Scientist: The target is a bacterial Pleckstrin homology domain-containing protein from Rhodococcus, possibly just one domain: MTTMRIDDGTLRVRLTTFEKIAGLIGNVDVPLTSIRKVEAHQDGLSAVRGIRAPGLGLPRVRNIGSWRGPGRNDLVSVRRGQPALRIELEGHKRTALVLGADDAEQWAHKLRTAASC

The starting design is a 93-residue minibinder: VNFNDKNFTLKEFEELFESKYGDGSFASSKINDKLVYLYAFEKEVNGKTYYHFFFLVHSKKSPEPKVMVGVFDSYEEIEEFEEEIDEFIERLQ

In silico complex, binder last:
């Protein structure tokens, strides 16, 4: 299960081995000061922006990997019908983290409070 | 289909599964001395979409790959399958 925790002013995202293999991606740490906006989406597919880079992608059900475009390098791991967070960043190599979480609304509130956004 | 070829490549895996199941999505990795492949595709039956997942582990020492297969229509089932894969991969160490 993908996990998130806030530790020492940092959001630490730990991906599963499946996610790392399927999406050609790795764990990510972002300073809370890098977080500019947090959205909670009822369906994770609605949170995805940009064009899929190589990796496992069933566009209508499971998106894992990197999503790119002009000024975009998003880390994505979402499932159709699962709530998801869209965490927009500034000053980080990733422009957003788009992560499925059953408790996305609770996390969005927590992150907005912790990052003062 | 002959999985006994010790030089089985990602391209051959991809071509094999696309020829049998149609367009899909691939990923692969190497864990120690074993090759790991994921293939997934969707298929609509009577207006409802189902998602087919294949997870294969191939070792040069074994003539046949180990295969896990799932067919799902919910994200909870897909997540459970992913957890089973993670547990299996941990046992490959």

What is the site like?

Colleague: The target offers hydrophobic F18, I21 and A22 on a helix, L56 and L58 in a loop, and V61 on a strand, with R60, R62, R79 and R80 nearby. The binder covers them with three strands and its second helix. All structures and changes in binding here are computed predictions, with no measurement to confirm them.

Scientist: What do the binder mutations Y75->F and E82->Q do?

Colleague: The candidate is expected to be a much weaker binder. On the second helix, Y75 hydrogen-bonds to target D102, while E82 forms salt bridges with target R62 and R79. The hydroxyl and the charge go together, and no reliable pose remains to separate their effects.

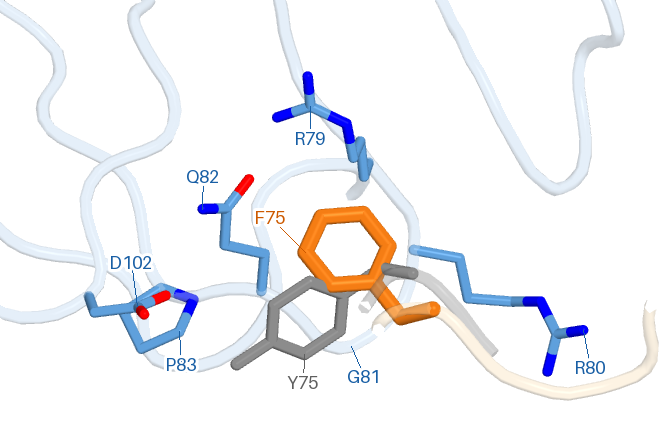
Y75->F near target R79 and D102, with the old side chain gray, the new orange and target residues blue. Here and below, any dashes link polar atoms that lie close in one sampled model; some don't hold up in repeat predictions, and the text doesn't count them.

Scientist: And S25->L with A27->V, on the first strand?

Colleague: That comes out far behind in the prediction. S25 touches target L56 and hydrogen-bonds to the backbone of G57, while A27 rests against target A22. Larger side chains may not fit, though the docking is too uncertain to tell.

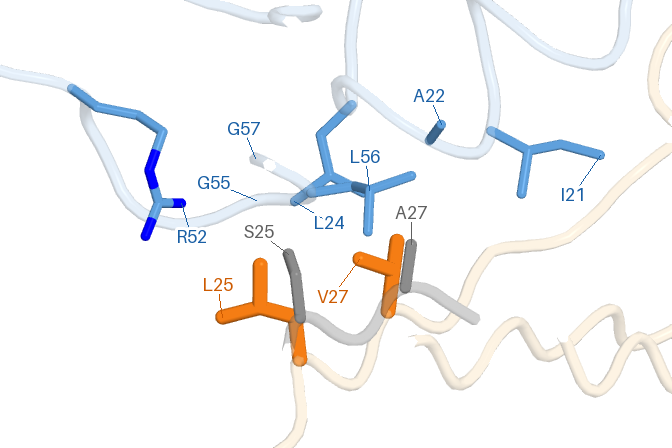
S25->L and A27->V near target A22, L56 and G57.

Scientist: How about F41->W and E82->K?

Colleague: It scores far below the parent sequence, with no dependable pose. F41, on the second strand, only grazes target L58. Lysine at 82 would face the two arginines that glutamate attracts, so repulsion is plausible.

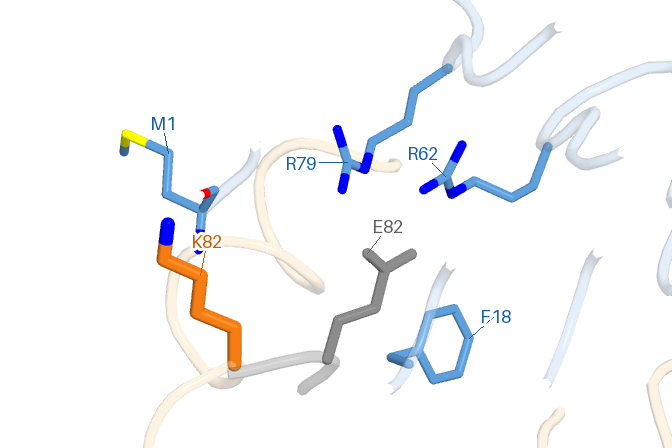
E82->K near target F18, R62 and R79.

Scientist: What about E42->T, I78->V and E83->D?

Colleague: Expect a much weaker binder, with its placement unresolved. Threonine cannot keep the second strand's salt bridge from E42 to target R60. The helix residues I78 and E83 hardly reach the target, but their mutations may matter too.

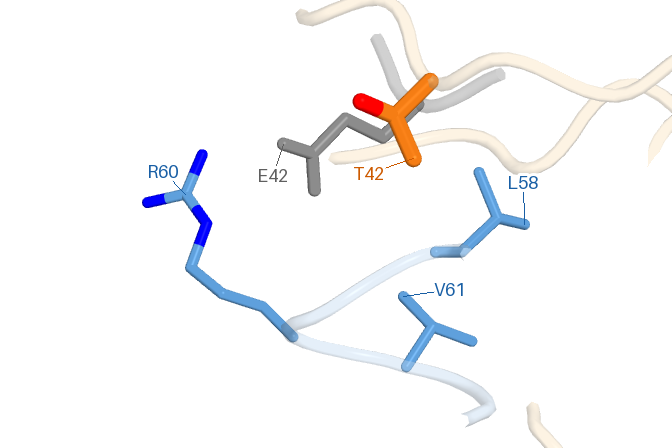
E42->T near target L58, R60 and V61.

Scientist: Suppose we make S25->F and I78->T.

Colleague: The prediction puts that far behind and finds no convincing pose. A ring at 25 could crowd the target loop around G57, while threonine makes position 78 more polar near target V61.

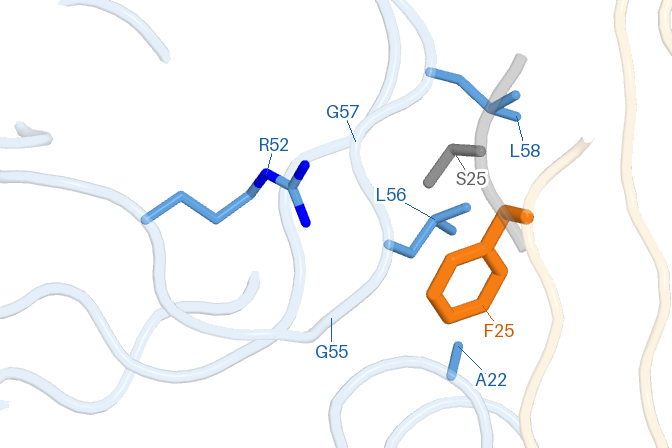
S25->F near target L56, G57 and L58.

Scientist: S28->W with D86->H?

Colleague: This pair scores far below the parent sequence. S28, on the first strand, merely brushes target L24. D86, on the helix, hydrogen-bonds to the backbone of target F18, and histidine may fit that spot poorly. The new contacts are uncertain.

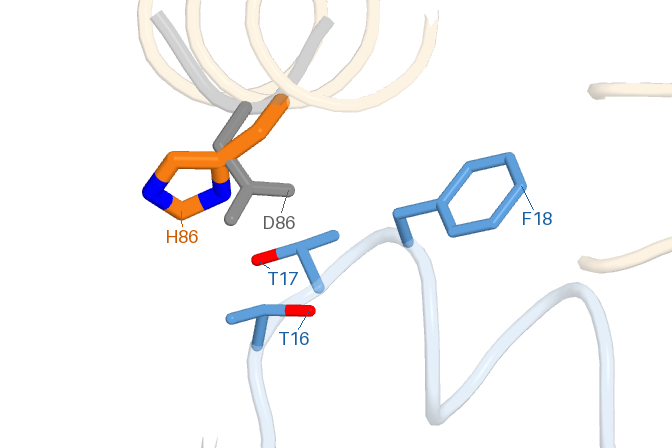
D86->H near target T16, T17 and F18.

Scientist: And L38->A with E82->K?

Colleague: A much weaker binder is expected, without a credible pose. L38, on the second strand, covers target F18 and A22. Alanine would shrink that hydrophobic contact just as lysine reverses the charge facing the arginines.

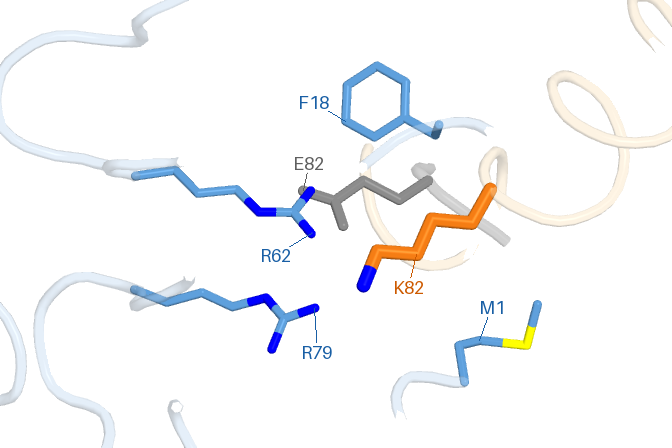
E82->K near target F18, R62 and R79.

Scientist: How do L38->V, F41->L and E82->D fare?

Colleague: They come out far behind in the prediction. Each keeps its chemical character but is smaller, so reach may matter, from 38 to target F18 or from 82 to the arginines. No pose is firm enough to check.

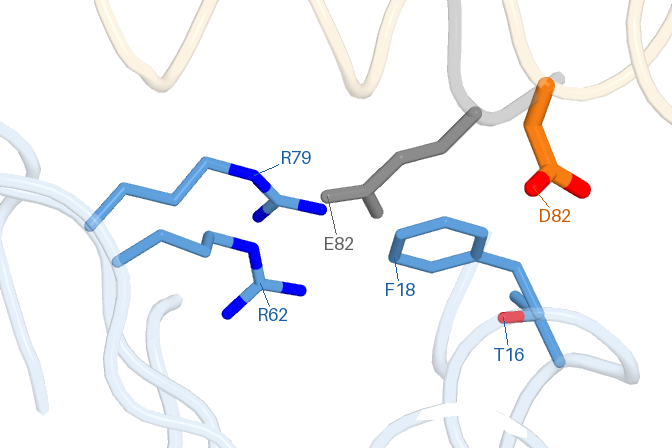
E82->D near target F18, R62 and R79.

Scientist: What happens with E42->H, F53->A and E83->F?

Colleague: The candidate scores far below the parent sequence and has no trustworthy pose. It gives up the acid paired with target R60 and the third-strand ring lying against target L58. Either loss could hurt.

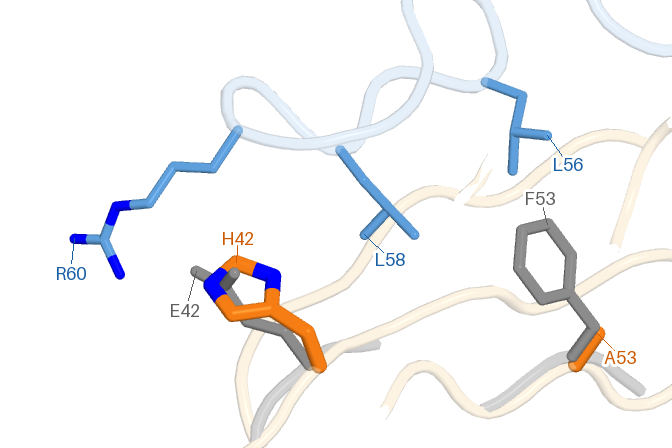
F53->A and E42->H near target L58 and R60.

Scientist: And S29->L, Y51->L and I78->D?

Colleague: That is expected to be a far weaker binder, with uncertain docking. S29, on the first strand, touches target I21. Y51, on the third, meets target V61 and hydrogen-bonds to R80. Losing that ring, or placing an acid at 78 near V61, might be costly.

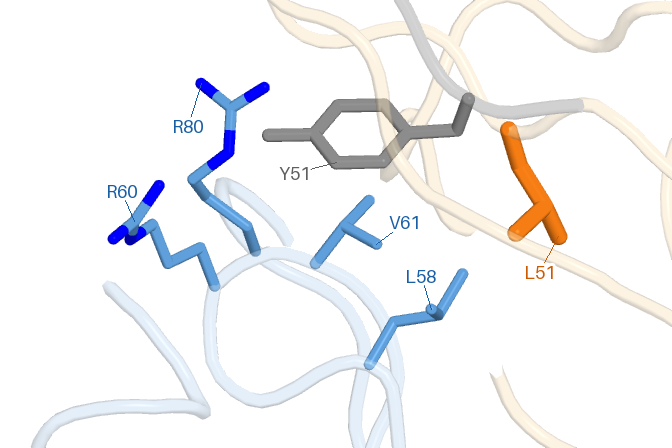
Y51->L near target L58, V61 and R80.

Scientist: What about Y51->F and E79->M?

Colleague: This one comes out ahead in the prediction and becomes the parent sequence. F51 loses the hydrogen bond to target R80, but now touches L58 and R62 as well as V61. On the helix, M79 keeps the contact with target R79 while removing a negative charge near target D102. Better packing and less repulsion could both contribute.

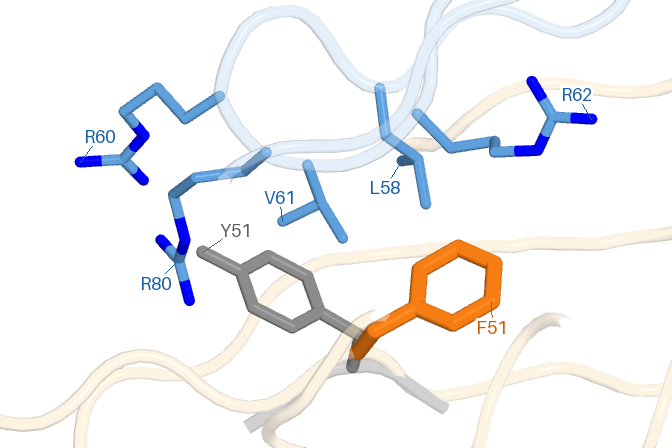
Y51->F near target L58, V61, R62 and R80.

Scientist: Then F51->Y together with D86->N?

Colleague: It scores above the parent sequence, so both mutations carry forward. Y51 keeps phenylalanine's contacts without regaining the bond to target R80. N86 retains the hydrogen bond to target F18's backbone and shifts from T17 to T16. Binder L38 also gains target I21, and A40 gains L56, suggesting a closer fit.

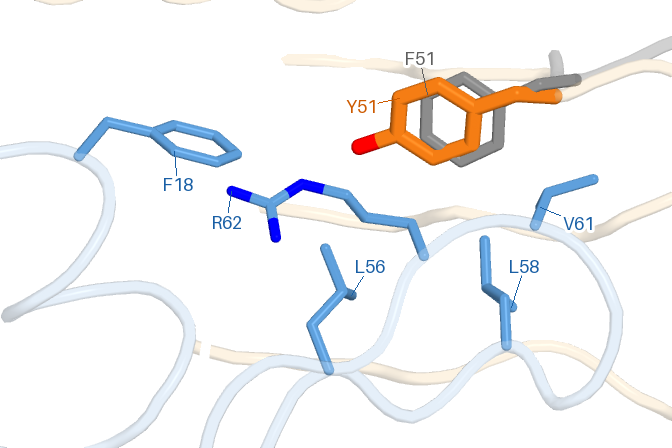
F51->Y near target L58, V61 and R62.

Scientist: How about F41->M, E44->R and Y51->F?

Colleague: The expectation is a much weaker binder. E44, on the second strand, has a salt bridge to target R60, and arginine replaces it with like charges side by side, a likely cost. F51 trades target L58 and R62 for R80, while M41 stays marginal.

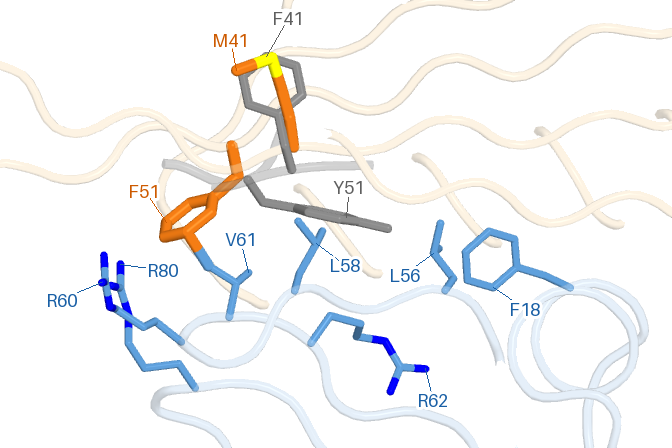
Y51->F and F41->M near target L58, V61 and R80.

Scientist: F41->V, E42->Q and E82->Q?

Colleague: Together they score far below the parent sequence, and the pose becomes unreliable. Glutamine is about glutamate's size but neutral, so the salt bridges to target R60, R62 and R79 cannot persist. That suggests charge matters here.

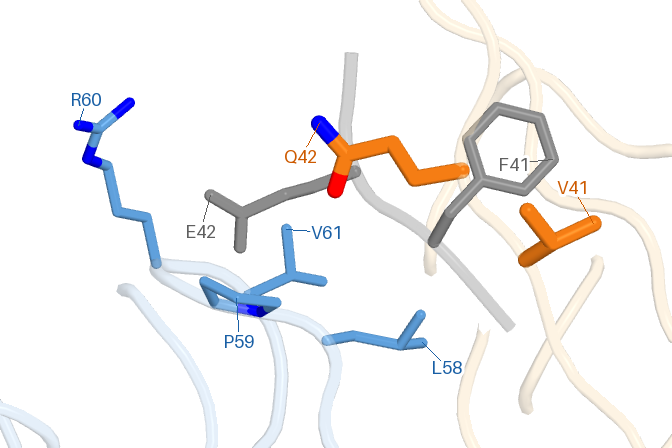
E42->Q and F41->V near target L58, P59 and R60.

Scientist: What do F53->L, Y75->V and I85->V give?

Colleague: An expected stronger binder, which becomes the parent sequence. L53 moves from target F18 to L58. V75 keeps target R79 but loses G81, Q82 and the bond to D102, and V85, on the helix, still touches target F18. Binder V36, L38 and I78 gain target I21, L56 and L58 respectively, though E42 loses some loop contacts. Smaller side chains may let the hydrophobic surfaces settle together.

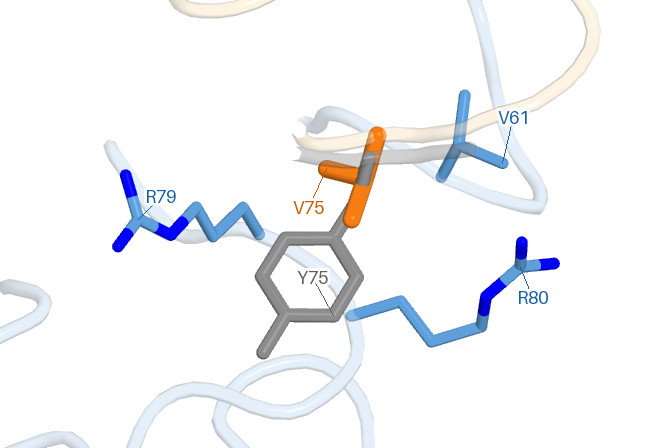
Y75->V near target V61, R79 and R80.

Scientist: And L38->Y with E82->F?

Colleague: The prediction leaves it far behind, with no clear pose. L38 now nestles among target F18, I21, A22 and L56, where tyrosine may be too large. Phenylalanine at 82 also forfeits the salt bridge to target R62.

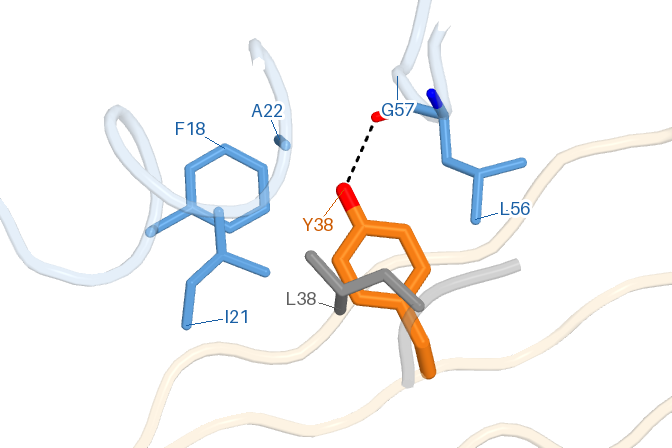
L38->Y near target F18, I21, A22 and L56.

Scientist: What about S25->Q and S74->N?

Colleague: It is expected to be a weaker binder. Q25 still touches target L56 but loses the hydrogen bond to G57's backbone, the likelier cause, since loop position 74 makes no lasting target contact either way. Binder I78 also slips off target V61.

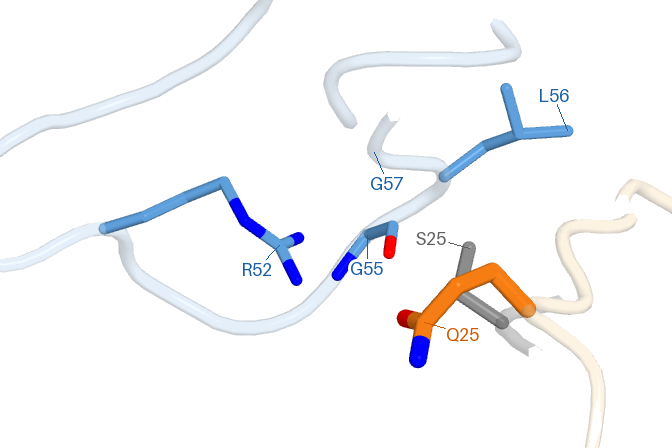
S25->Q near target L56 and G57.

Scientist: I78->A with V85->A?

Colleague: That scores far below the parent sequence. A78 no longer reaches target L58 and V61, and binder V75 loses target R79. A85 keeps target F18, and E82 regains its salt bridge to R79, but this apparently cannot offset the lost packing.

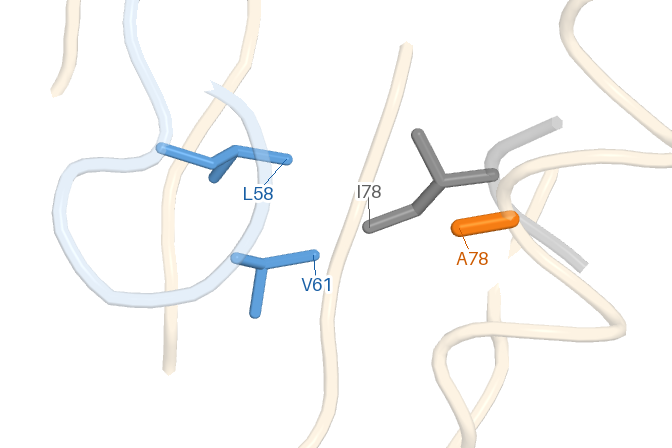
I78->A near target L58 and V61.

Scientist: And S25->K with L38->R?

Colleague: It comes out far behind in the prediction, and docks differently. K25 leaves target L56 and G57 for F18, while R38 swaps hydrophobic packing for hydrogen bonds to the backbone of target A22 and I64. The original patch probably accommodates these long, charged side chains poorly.

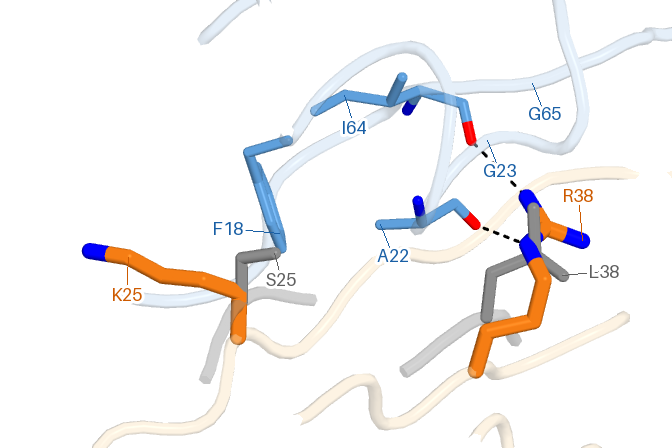
L38->R and S25->K near target F18, A22 and I64.

Scientist: Which design is best overall?

Colleague: The one carrying F53->L, Y75->V, E79->M, I85->V and D86->N, with Y51 restored. It is expected to be a much stronger binder than the start, and its interface is modelled with confidence: VNFNDKNFTLKEFEELFESKYGDGSFASSKINDKLVYLYAFEKEVNGKTYYHLFFLVHSKKSPEPKVMVGVFDSVEEIMEFEEEVNEFIERLQ

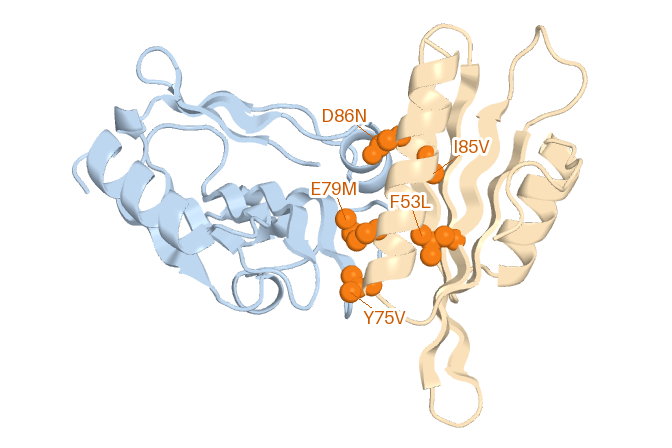
The final complex, with the target pale blue, the binder pale orange and side chains that differ from the start as orange spheres.

Scientist: So what does this target want from a binder?

Colleague: The predictions favor moderately sized hydrophobic side chains in the middle: binder L38 and V85 against target F18, with Y51, L53 and I78 over the patch formed by target L58 and V61. Around them, they favor binder acids E42 and E82 facing target R60 and R62, and uncharged V75 and M79 against target R79. Small polar side chains suit the exposed target backbone, with binder S25 bonding to G57 and N86 to T17 and F18.

They disfavor bulk at binder position 25, shrinking 38 or 78, an aromatic or charged residue at 38, altering E42 or E82, and positive charges facing the target's arginines. Because every candidate combines mutations, these single-position preferences remain inferences.